# Side-chain swaps in a nanobody against dynein light chain 2

The target was the probable cytoplasmic dynein light chain 2 of *Caenorhabditis elegans*. Its site was a largely helical surface of mixed charged and hydrophobic side chains, with contributions from loops and strands. The binder was a 118-residue nanobody.

Target sequence: MSEEKIEVKETDMEDPQRDMVISVVREAQRLYNIDKDVAAFVKEELDKKFGATWHVICGKCFGSRVSYEMGHFILLKCNKVNVMIYKCGY

Starting nanobody: EVQLVESGGGLVQPGGSLTLSCAASGFDSTFAYMAWYRQAPGKKRELVAGVLSDGRAQYMDSVKGRFTISRDNAKNSVYLQMNSLRAEDTAVYYCAAVSASDNADLYWGQGTLVTVSS

This is the structural model for those sequences.
């Protein structure tokens, strides 16, 4: 059932929060195959569970420069797609 | 004050079964995520299984098909059914929980020892 490999490329999250976020990403990828739908699902679940404001970027290749709340950043690689998740703002 | 208390650890023979339980007290809401971690001597602590509030579970590869995580949201409790135990499963098992709050407060239990040995 949960056989997709998800690699943690970079994070400052503690283990339980990191693993919870990975579980949400795995569910999103099980439900959707379009990057924007995956990003939307993950953002909405995190905002609902942990309050605003989370940001999610999904894509095969992108550059980024972001500011984020300490302890609330993770960059994942799910097969060939990168998923960047962070909390910042209201 | 939120506390997580593990129980159910002990000595068991290879091929045996064991059920771990973790009950939370001092928390009136449902945790967003509950999980079991384990740490064997000389090794890093690793996720064994985790479960979201809606029952979606994840497992480390080496325990798939042998371990089952479940939770009871009304009791804020999480359980780990461990079957077909092997010596490599010997570790201290820790319960962890993540709250559904703006800061994702994190909670850890004190751990319960599981020893798989003849």
């Amino acid at each position: 059932m949960s056989e997709e490999k998800i690699e943690v490329k970079e994070t400052d999250m503690e283990d339980p929060q990191r693993d919870m976020v990975i579980s949400v990403v795995r569910e999103a990828q099980r439900l959707y195959n379009i990057d924007k739908d995956v990003a939307a699902f993950v953002k909405e679940e995190l905002d609902k569970k942990f309050g605003a404001t989370w940001h999610v970027i999904c894509g095969k290749c992108f550059g980024s420069r972001v500011s984020y709340e300490m302890g609330h950043f993770i960059l994942l690689k799910c097969n060939k797609v990168n998923v960047m998740i962070y909390k910042c703002g209201y | 004050e939120v506390q997580l208390v593990e129980s159910g650890g002990g000595l068991v023979q290879p091929g045996g079964s064991l059920t771990l339980s973790c009950a939370a007290s001092g928390f009136d809401s449902t945790f967003a995520y509950m999980a079991w971690y384990r740490q064997a001597p000389g090794k890093k602590r690793e996720l064994v299984a985790g479960v979201l509030s809606d029952g979606r579970a994840q497992y480390m590869d080496s325990v798939k098909g042998r371990f089952t995580i479940s939770r009871d949201n009304a009791k804020n409790s999480v359980y780990l059914q461990m079957n077909s135990l092997r010596a490599e499963d010997t570790a201290v098992y820790y319960c962890a929980a993540v709250s559904a709050s703006d800061n994702a407060d994190l909670y850890w239990g004190q751990g319960t020892l599981v020893t798989v040995s003849s």

All structures and binding effects described here were computed, and none was tested by experiment. Residues are numbered sequentially along each chain, not by an antibody scheme. Each mutant was made from, and compared with, the best design up to that point, called the baseline. All swaps were in the nanobody, whose binding loops are CDR1, CDR2 and CDR3.

## Gln58→Glu and Ser101→Asn

Gln58 in CDR2 rested against the target's Ser23, while Ser101 in CDR3 grazed its Phe50. With both swapped, predicted binding remained about the same, and the baseline was kept.

Glu58 hydrogen-bonded to target Ser23 and formed a salt bridge with Arg26, and Asn101 made a main-chain hydrogen bond with target Lys49. The new carboxylate also lay near the target's Glu3, where repulsion may have offset these gains.

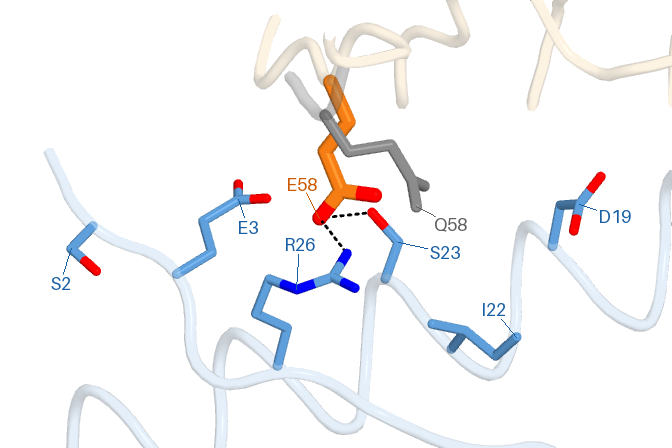
Gln58→Glu near target Glu3, Ser23 and Arg26, with the old side chain gray, the new one orange and target residues blue. In every panel, a dashed line is a polar contact in that particular model; a bond that most other predictions lack is treated as absent in the text.

## Asp102→Glu

Asp102 in CDR3 had a backbone hydrogen bond to the target's Lys87. The modelled grip of the Glu mutant neither tightened nor loosened appreciably, and the swap was dropped. The bond survived, as might be expected of a backbone interaction when a side chain merely lengthens by one methylene.

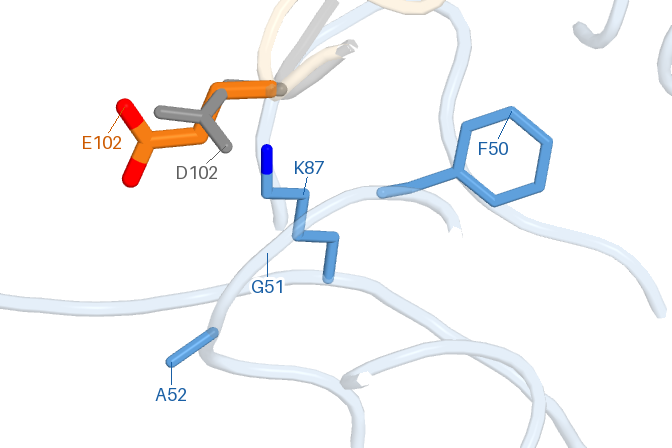
Asp102→Glu with target Phe50, Gly51 and Lys87.

## Ala96→Met and Asp102→Leu

In CDR3, Ala96 sat against the target's Pro16 and Asp102 bonded to its Lys87. This pair of swaps was predicted to reduce affinity greatly. The mutant could not be placed reliably, so its contacts were unknown. Methionine may have crowded the proline, although the two swaps were not separated.

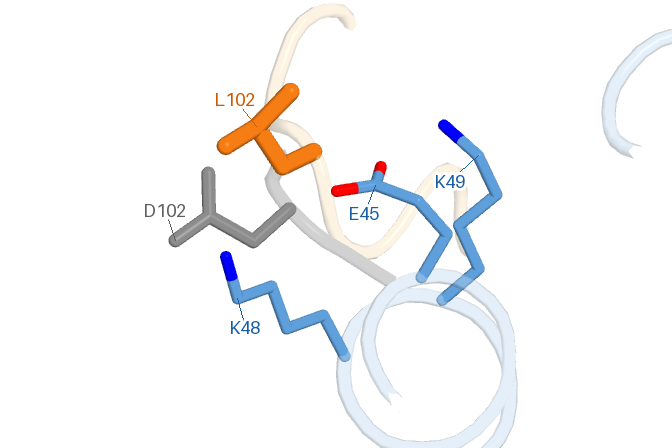
Asp102→Leu with target Glu45, Lys48 and Lys49, the baseline nanobody overlaid on the mutant.

## Ala57→His

Ala57 in CDR2 had no lasting contact with the target. Introducing histidine lowered computed binding.

His57 did not engage the target either, but its neighbors Arg56 and Gln58 lost their respective contacts with target Glu27 and Ser23. The larger ring perhaps acted indirectly, by changing how CDR2 lay against the helix.

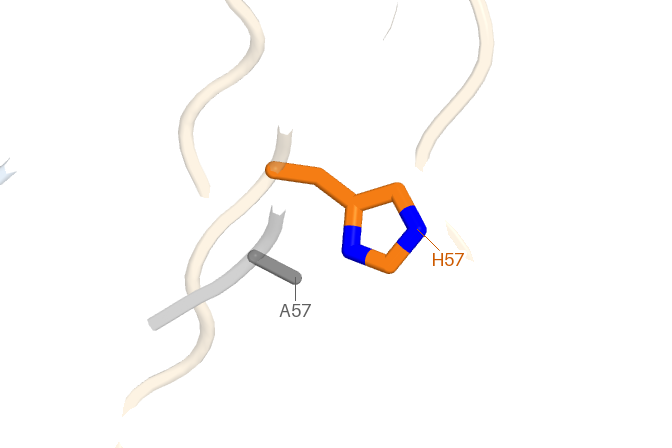
Ala57→His, with no target residue near enough to show.

## Arg56→His and Ser101→Tyr

Arg56 in CDR2 lay against the target's Glu27, and Ser101 brushed its Phe50. The double swap largely spared predicted affinity, leaving the baseline in place.

His56 hydrogen-bonded to Glu27, while Tyr101 touched target Gly51 and made a main-chain bond with Phe50. Contacts from Ala96 to target Pro16 and from Asp102 to target Lys87 disappeared, so gains and losses may have cancelled.

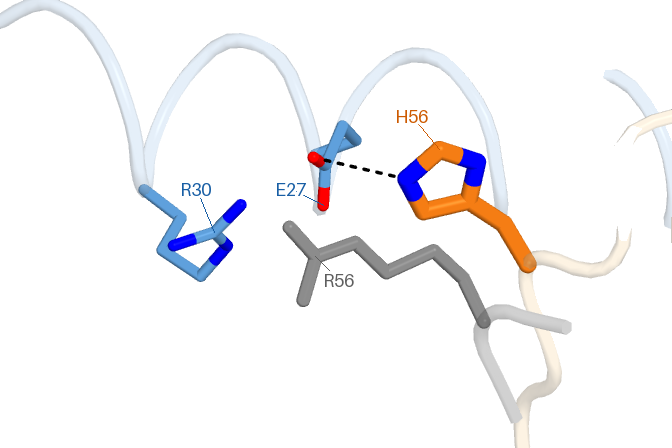
Arg56→His beside target Glu27 and Arg30.

## Tyr33→Ile, Ser53→Met and Asp102→Gln

Tyr33 in CDR1 covered the target's Asp19 and Met20, Ser53 in CDR2 had no regular partner, and Asp102 bonded to target Lys87. Relative to the baseline, predicted binding deteriorated sharply, and no dependable arrangement of the complex emerged. Loss of the broad tyrosine ring was a plausible cause, but either of the other swaps could have contributed.

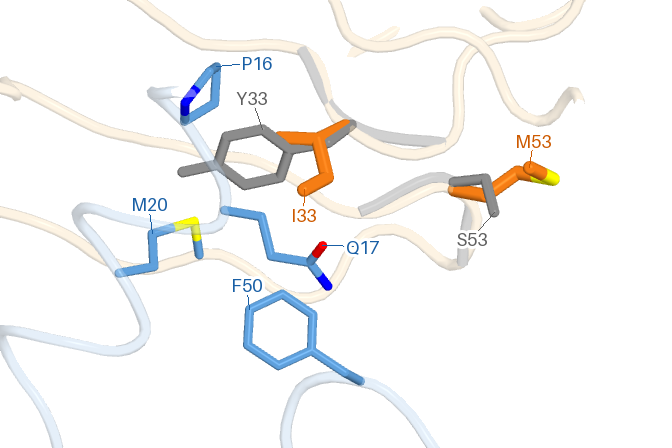
Tyr33→Ile and Ser53→Met with target Pro16, Gln17, Met20 and Phe50, the baseline nanobody overlaid on the mutant.

## Ser101→Asn

Ser101, at the fringe of target Phe50, was now swapped alone. The mutant's modelled grip loosened.

The nanobody shifted, and Asn101 only skimmed target Lys48 and Lys49. Arg56 and Gln58 lost their contacts, while the binder's Asp54 paired with target Arg30 but approached the like-charged Glu27. Since the same swap had been neutral alongside Gln58→Glu, the acid at position 58 may have compensated for it there.

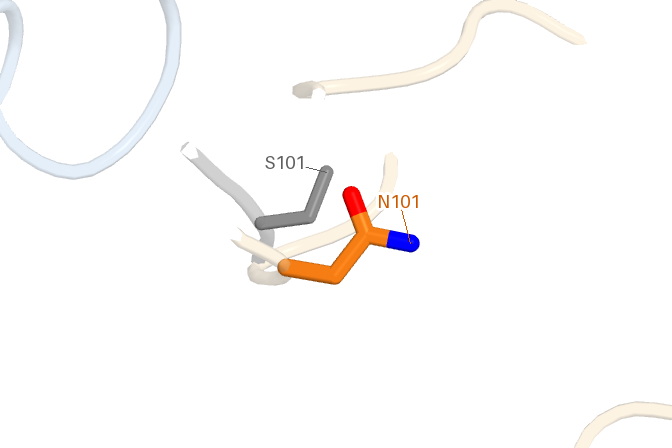
Ser101→Asn, with the baseline nanobody overlaid on the mutant and no target residue near enough to show.

## Leu52→Phe, Arg56→Ala and Asp102→Phe

Leu52 in CDR2 lightly touched the target's Met20, Ser23 and Val24, while Arg56 met its Glu27 and Asp102 its Lys87. Together, the swaps were predicted to reduce affinity severely. The model was too uncertain to show whether the added rings or the removed charges were responsible.

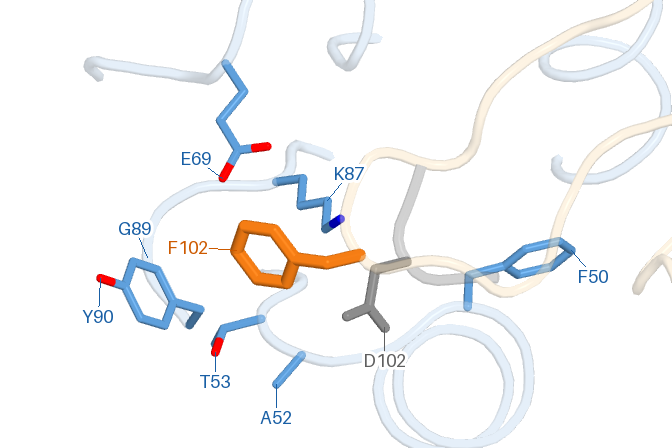
Asp102→Phe among target Phe50, Glu69, Lys87 and Tyr90.

## Ser101→Tyr and Asp102→Trp

These adjacent CDR3 residues offered a glancing contact with target Phe50 and a backbone bond to target Lys87, respectively. Introducing both aromatics lowered predicted binding.

Trp102 kept the Lys87 bond and added a main-chain bond with Phe50, so the local contacts did not explain the decline. Farther away, framework Tyr37 lost its packing against target Asp15 and the binder's Asp61 approached target Glu3, either of which may have carried a cost.

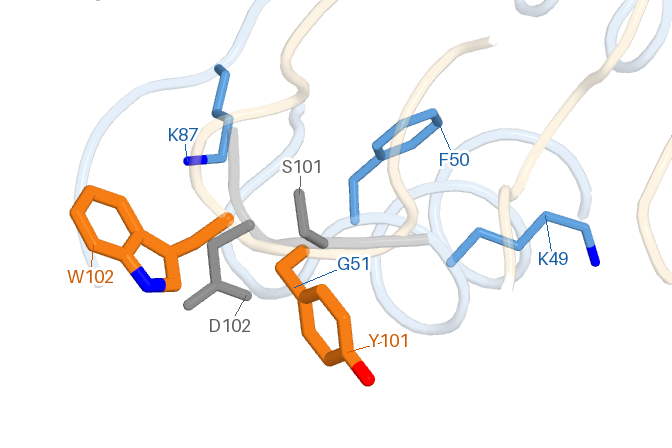
Ser101→Tyr and Asp102→Trp with target Lys49, Phe50, Gly51 and Lys87.

## Ala32→Trp, Leu52→Tyr and Ala100→Gln

Ala32 in CDR1 pressed against target Phe50. Leu52 made light contact around target Met20, as did Ala100 in CDR3 with target Lys49. The triple swap heavily compromised computed affinity, leaving no trustworthy binding geometry. All three side chains had grown, which suggested crowding without identifying its source.

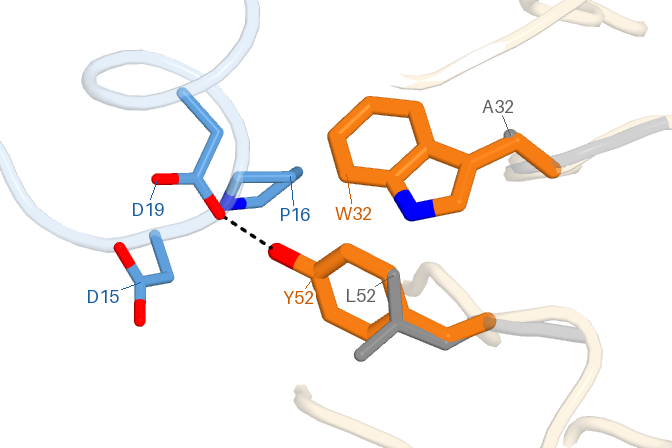
Leu52→Tyr and Ala32→Trp with target Asp15, Pro16 and Asp19, the baseline nanobody overlaid on the mutant.

## Ala96→Tyr

The methyl group of Ala96 met the target's Pro16, as did the binder's Tyr37, Val98, Leu106 and Trp108. With tyrosine in its place, predicted binding deteriorated drastically.

The mutant's position on the target could not be established. The likeliest reading was that this cluster around the proline had no room for a large side chain, which also fitted the earlier mutant containing Met96.

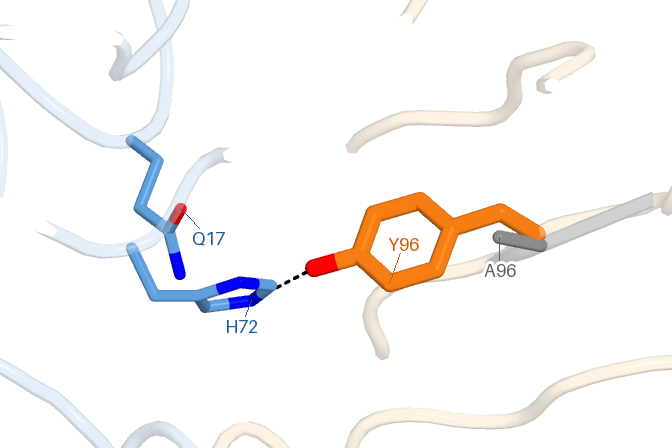
Ala96→Tyr with target Gln17 and His72, the baseline nanobody overlaid on the mutant.

## Asp28→Thr, Gln58→Asp and Leu106→Tyr

Asp28 in CDR1 had no consistent contact, Gln58 touched target Ser23, and Leu106 in CDR3 lay on target Glu14 and Pro16. The modelled grip tightened, and this mutant became the baseline.

Asp58 hydrogen-bonded to Ser23 and formed a salt bridge with target Arg26, apparently without the close approach to Glu3 made by the longer glutamate. Tyr106 retained leucine's contacts and also reached target Gln17, to which the binder's Ala104 gained a backbone bond. Both charge pairing and wider packing may have helped, but no swap was tested alone.

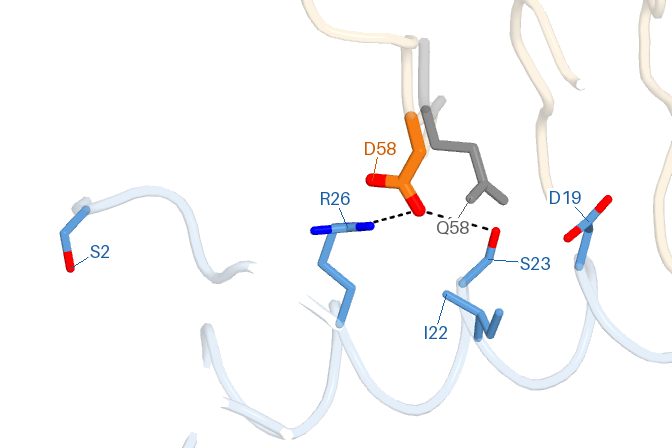
Gln58→Asp with target Asp19, Ser23 and Arg26.

## Val98→Trp

In the new baseline, Val98 in CDR3 touched both Pro16 and Phe50 of the target. Tryptophan was predicted to reduce affinity greatly.

The indole reached target Gln17, Met20 and Phe50 but gave up Pro16, and the nanobody moved. Its Tyr33, Leu52 and Arg56 lost contacts with target Asp19, Ser23 and Glu27, respectively. The ring probably fitted only by displacing the rest of the interface, a cost that new salt bridges elsewhere did not repay.

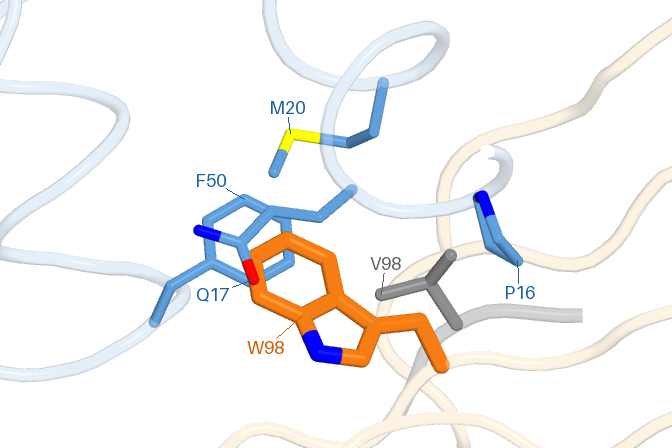
Val98→Trp among target Pro16, Gln17, Met20 and Phe50.

## Ser99→Ile

Ser99 in CDR3 made only marginal contact with target Phe50. Introducing isoleucine raised predicted binding slightly, and the swap was carried forward.

Ile99 was no more engaged than serine had been. However, Val98 gained contact with target Met20, and Ser101 a main-chain bond with target Lys49. The β-branched residue may have favored a loop shape that presented its neighbors better.

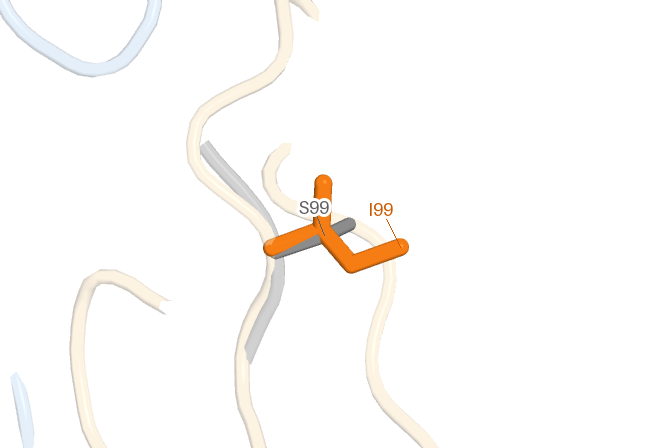
Ser99→Ile, with no target residue near enough to show.

## Arg56→Ser and Ala104→Met

Arg56 now formed a salt bridge with target Glu27 but also lay near the positive Arg30. Ala104 in CDR3 touched target Phe50 and had a backbone bond to Gln17. The double swap boosted predicted affinity and became the baseline.

Met104 kept that bond and nestled among the target's Met13, Gln17, Phe50, Trp54 and His72, an aromatic-rich setting suited to a flexible thioether. Ser56 still touched Glu27 and replaced the like-charge approach to Arg30 with a hydrogen bond. Asp102 gained a backbone bond to His72, although Asp58 lost its salt bridge with target Arg26. Filling the pocket and relieving repulsion were both plausible contributions.

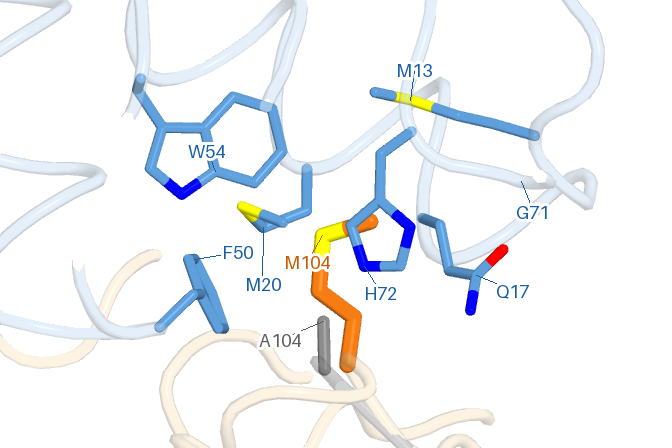
Ala104→Met among target Met13, Gln17, Phe50, Trp54 and His72.

## Asn103→Arg and Met104→Ala

Asn103 in CDR3 skirted the target's Gln17 and His72, while Met104 occupied the adjoining pocket. Relative to the baseline, computed binding deteriorated.

Arg103 found no stable partner, and Ala104 retained only the backbone bond to Gln17. Asp102 also lost its bonds to target His72 and Lys87. Emptying the pocket was a likely cause, though the arginine may have added to the loss.

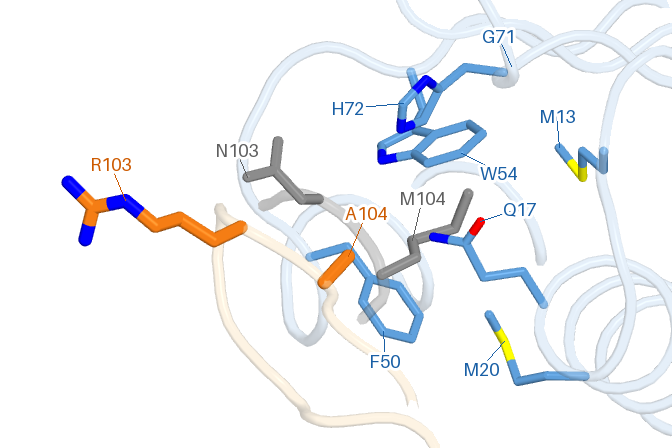
Met104→Ala and Asn103→Arg with target Met13, Gln17, Phe50, Trp54 and His72.

## Ala32→Glu, Met104→Thr and Tyr106→Asn

Ala32 abutted target Phe50, Met104 filled the pocket beside it, and Tyr106 spanned target Glu14, Pro16 and Gln17. The mutant's predicted grip loosened, and the baseline stood.

Glu32 touched target Lys49 and Phe50, but Thr104 reached only Gln17 and Phe50, and Asn106 only Pro16. The reduced cover from these shorter, polar CDR3 residues probably mattered, although the three effects could not be separated.

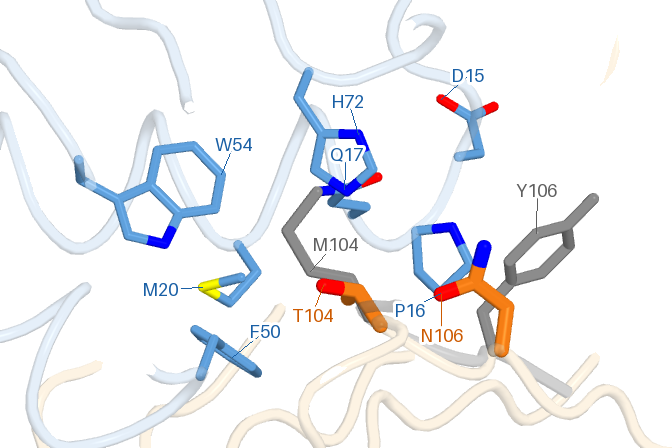
Met104→Thr and Tyr106→Asn with target Pro16, Gln17, Phe50, Trp54 and His72.

## The resulting design and the target's preferences

The best design carried Asp28→Thr, Arg56→Ser, Gln58→Asp, Ser99→Ile, Ala104→Met and Leu106→Tyr. It was predicted to bind far better than the starting nanobody, and its interface was modelled with confidence.

Final nanobody: EVQLVESGGGLVQPGGSLTLSCAASGFTSTFAYMAWYRQAPGKKRELVAGVLSDGSADYMDSVKGRFTISRDNAKNSVYLQMNSLRAEDTAVYYCAAVIASDNMDYYWGQGTLVTVSS

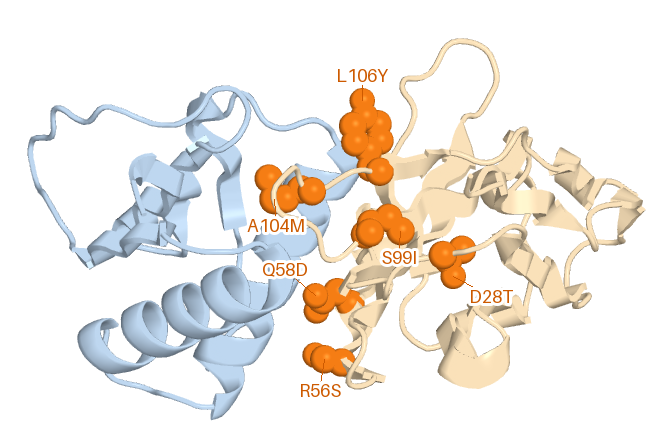
The whole final complex, with the target pale blue, the nanobody pale orange and side chains that differ from the start as orange spheres.

The predictions favored a close fit around the target's Pro16, Met20 and Phe50, supplied by compact binder residues at positions 32, 96 and 98. Beside them, the binder's Tyr33, Tyr37 and Leu47 covered target Asp19, and Trp108 met Pro16, although the framework residues were never varied. Larger side chains suited two nearby positions: a long, flexible, hydrophobic one at 104 for the pocket lined by target Met13, Phe50, Trp54 and His72, and an aromatic one at 106 reaching from target Glu14 to Gln17.

Along the target's polar stretch of Ser23, Arg26, Glu27 and Arg30, the models favored short polar residues in CDR2. In the final complex, the binder's Ser56 hydrogen-bonded to Arg30, while Asp58 bonded to Ser23 and made its salt bridge with Arg30. These preferences, like those at 104 and 106, were inferred from combined swaps. Isoleucine at 99 gave a small predicted gain on its own.

The clearest thing to avoid was a bulky aromatic at binder position 96 or 98, where single swaps caused large predicted losses. The models also disfavored His57, Asn101 on its own, and combinations that shortened Met104, replaced Tyr33 or Ala32, enlarged Leu52 or removed the acid at 102. Added bulk tended to be favored where it extended the interface while leaving the nanobody seated as before.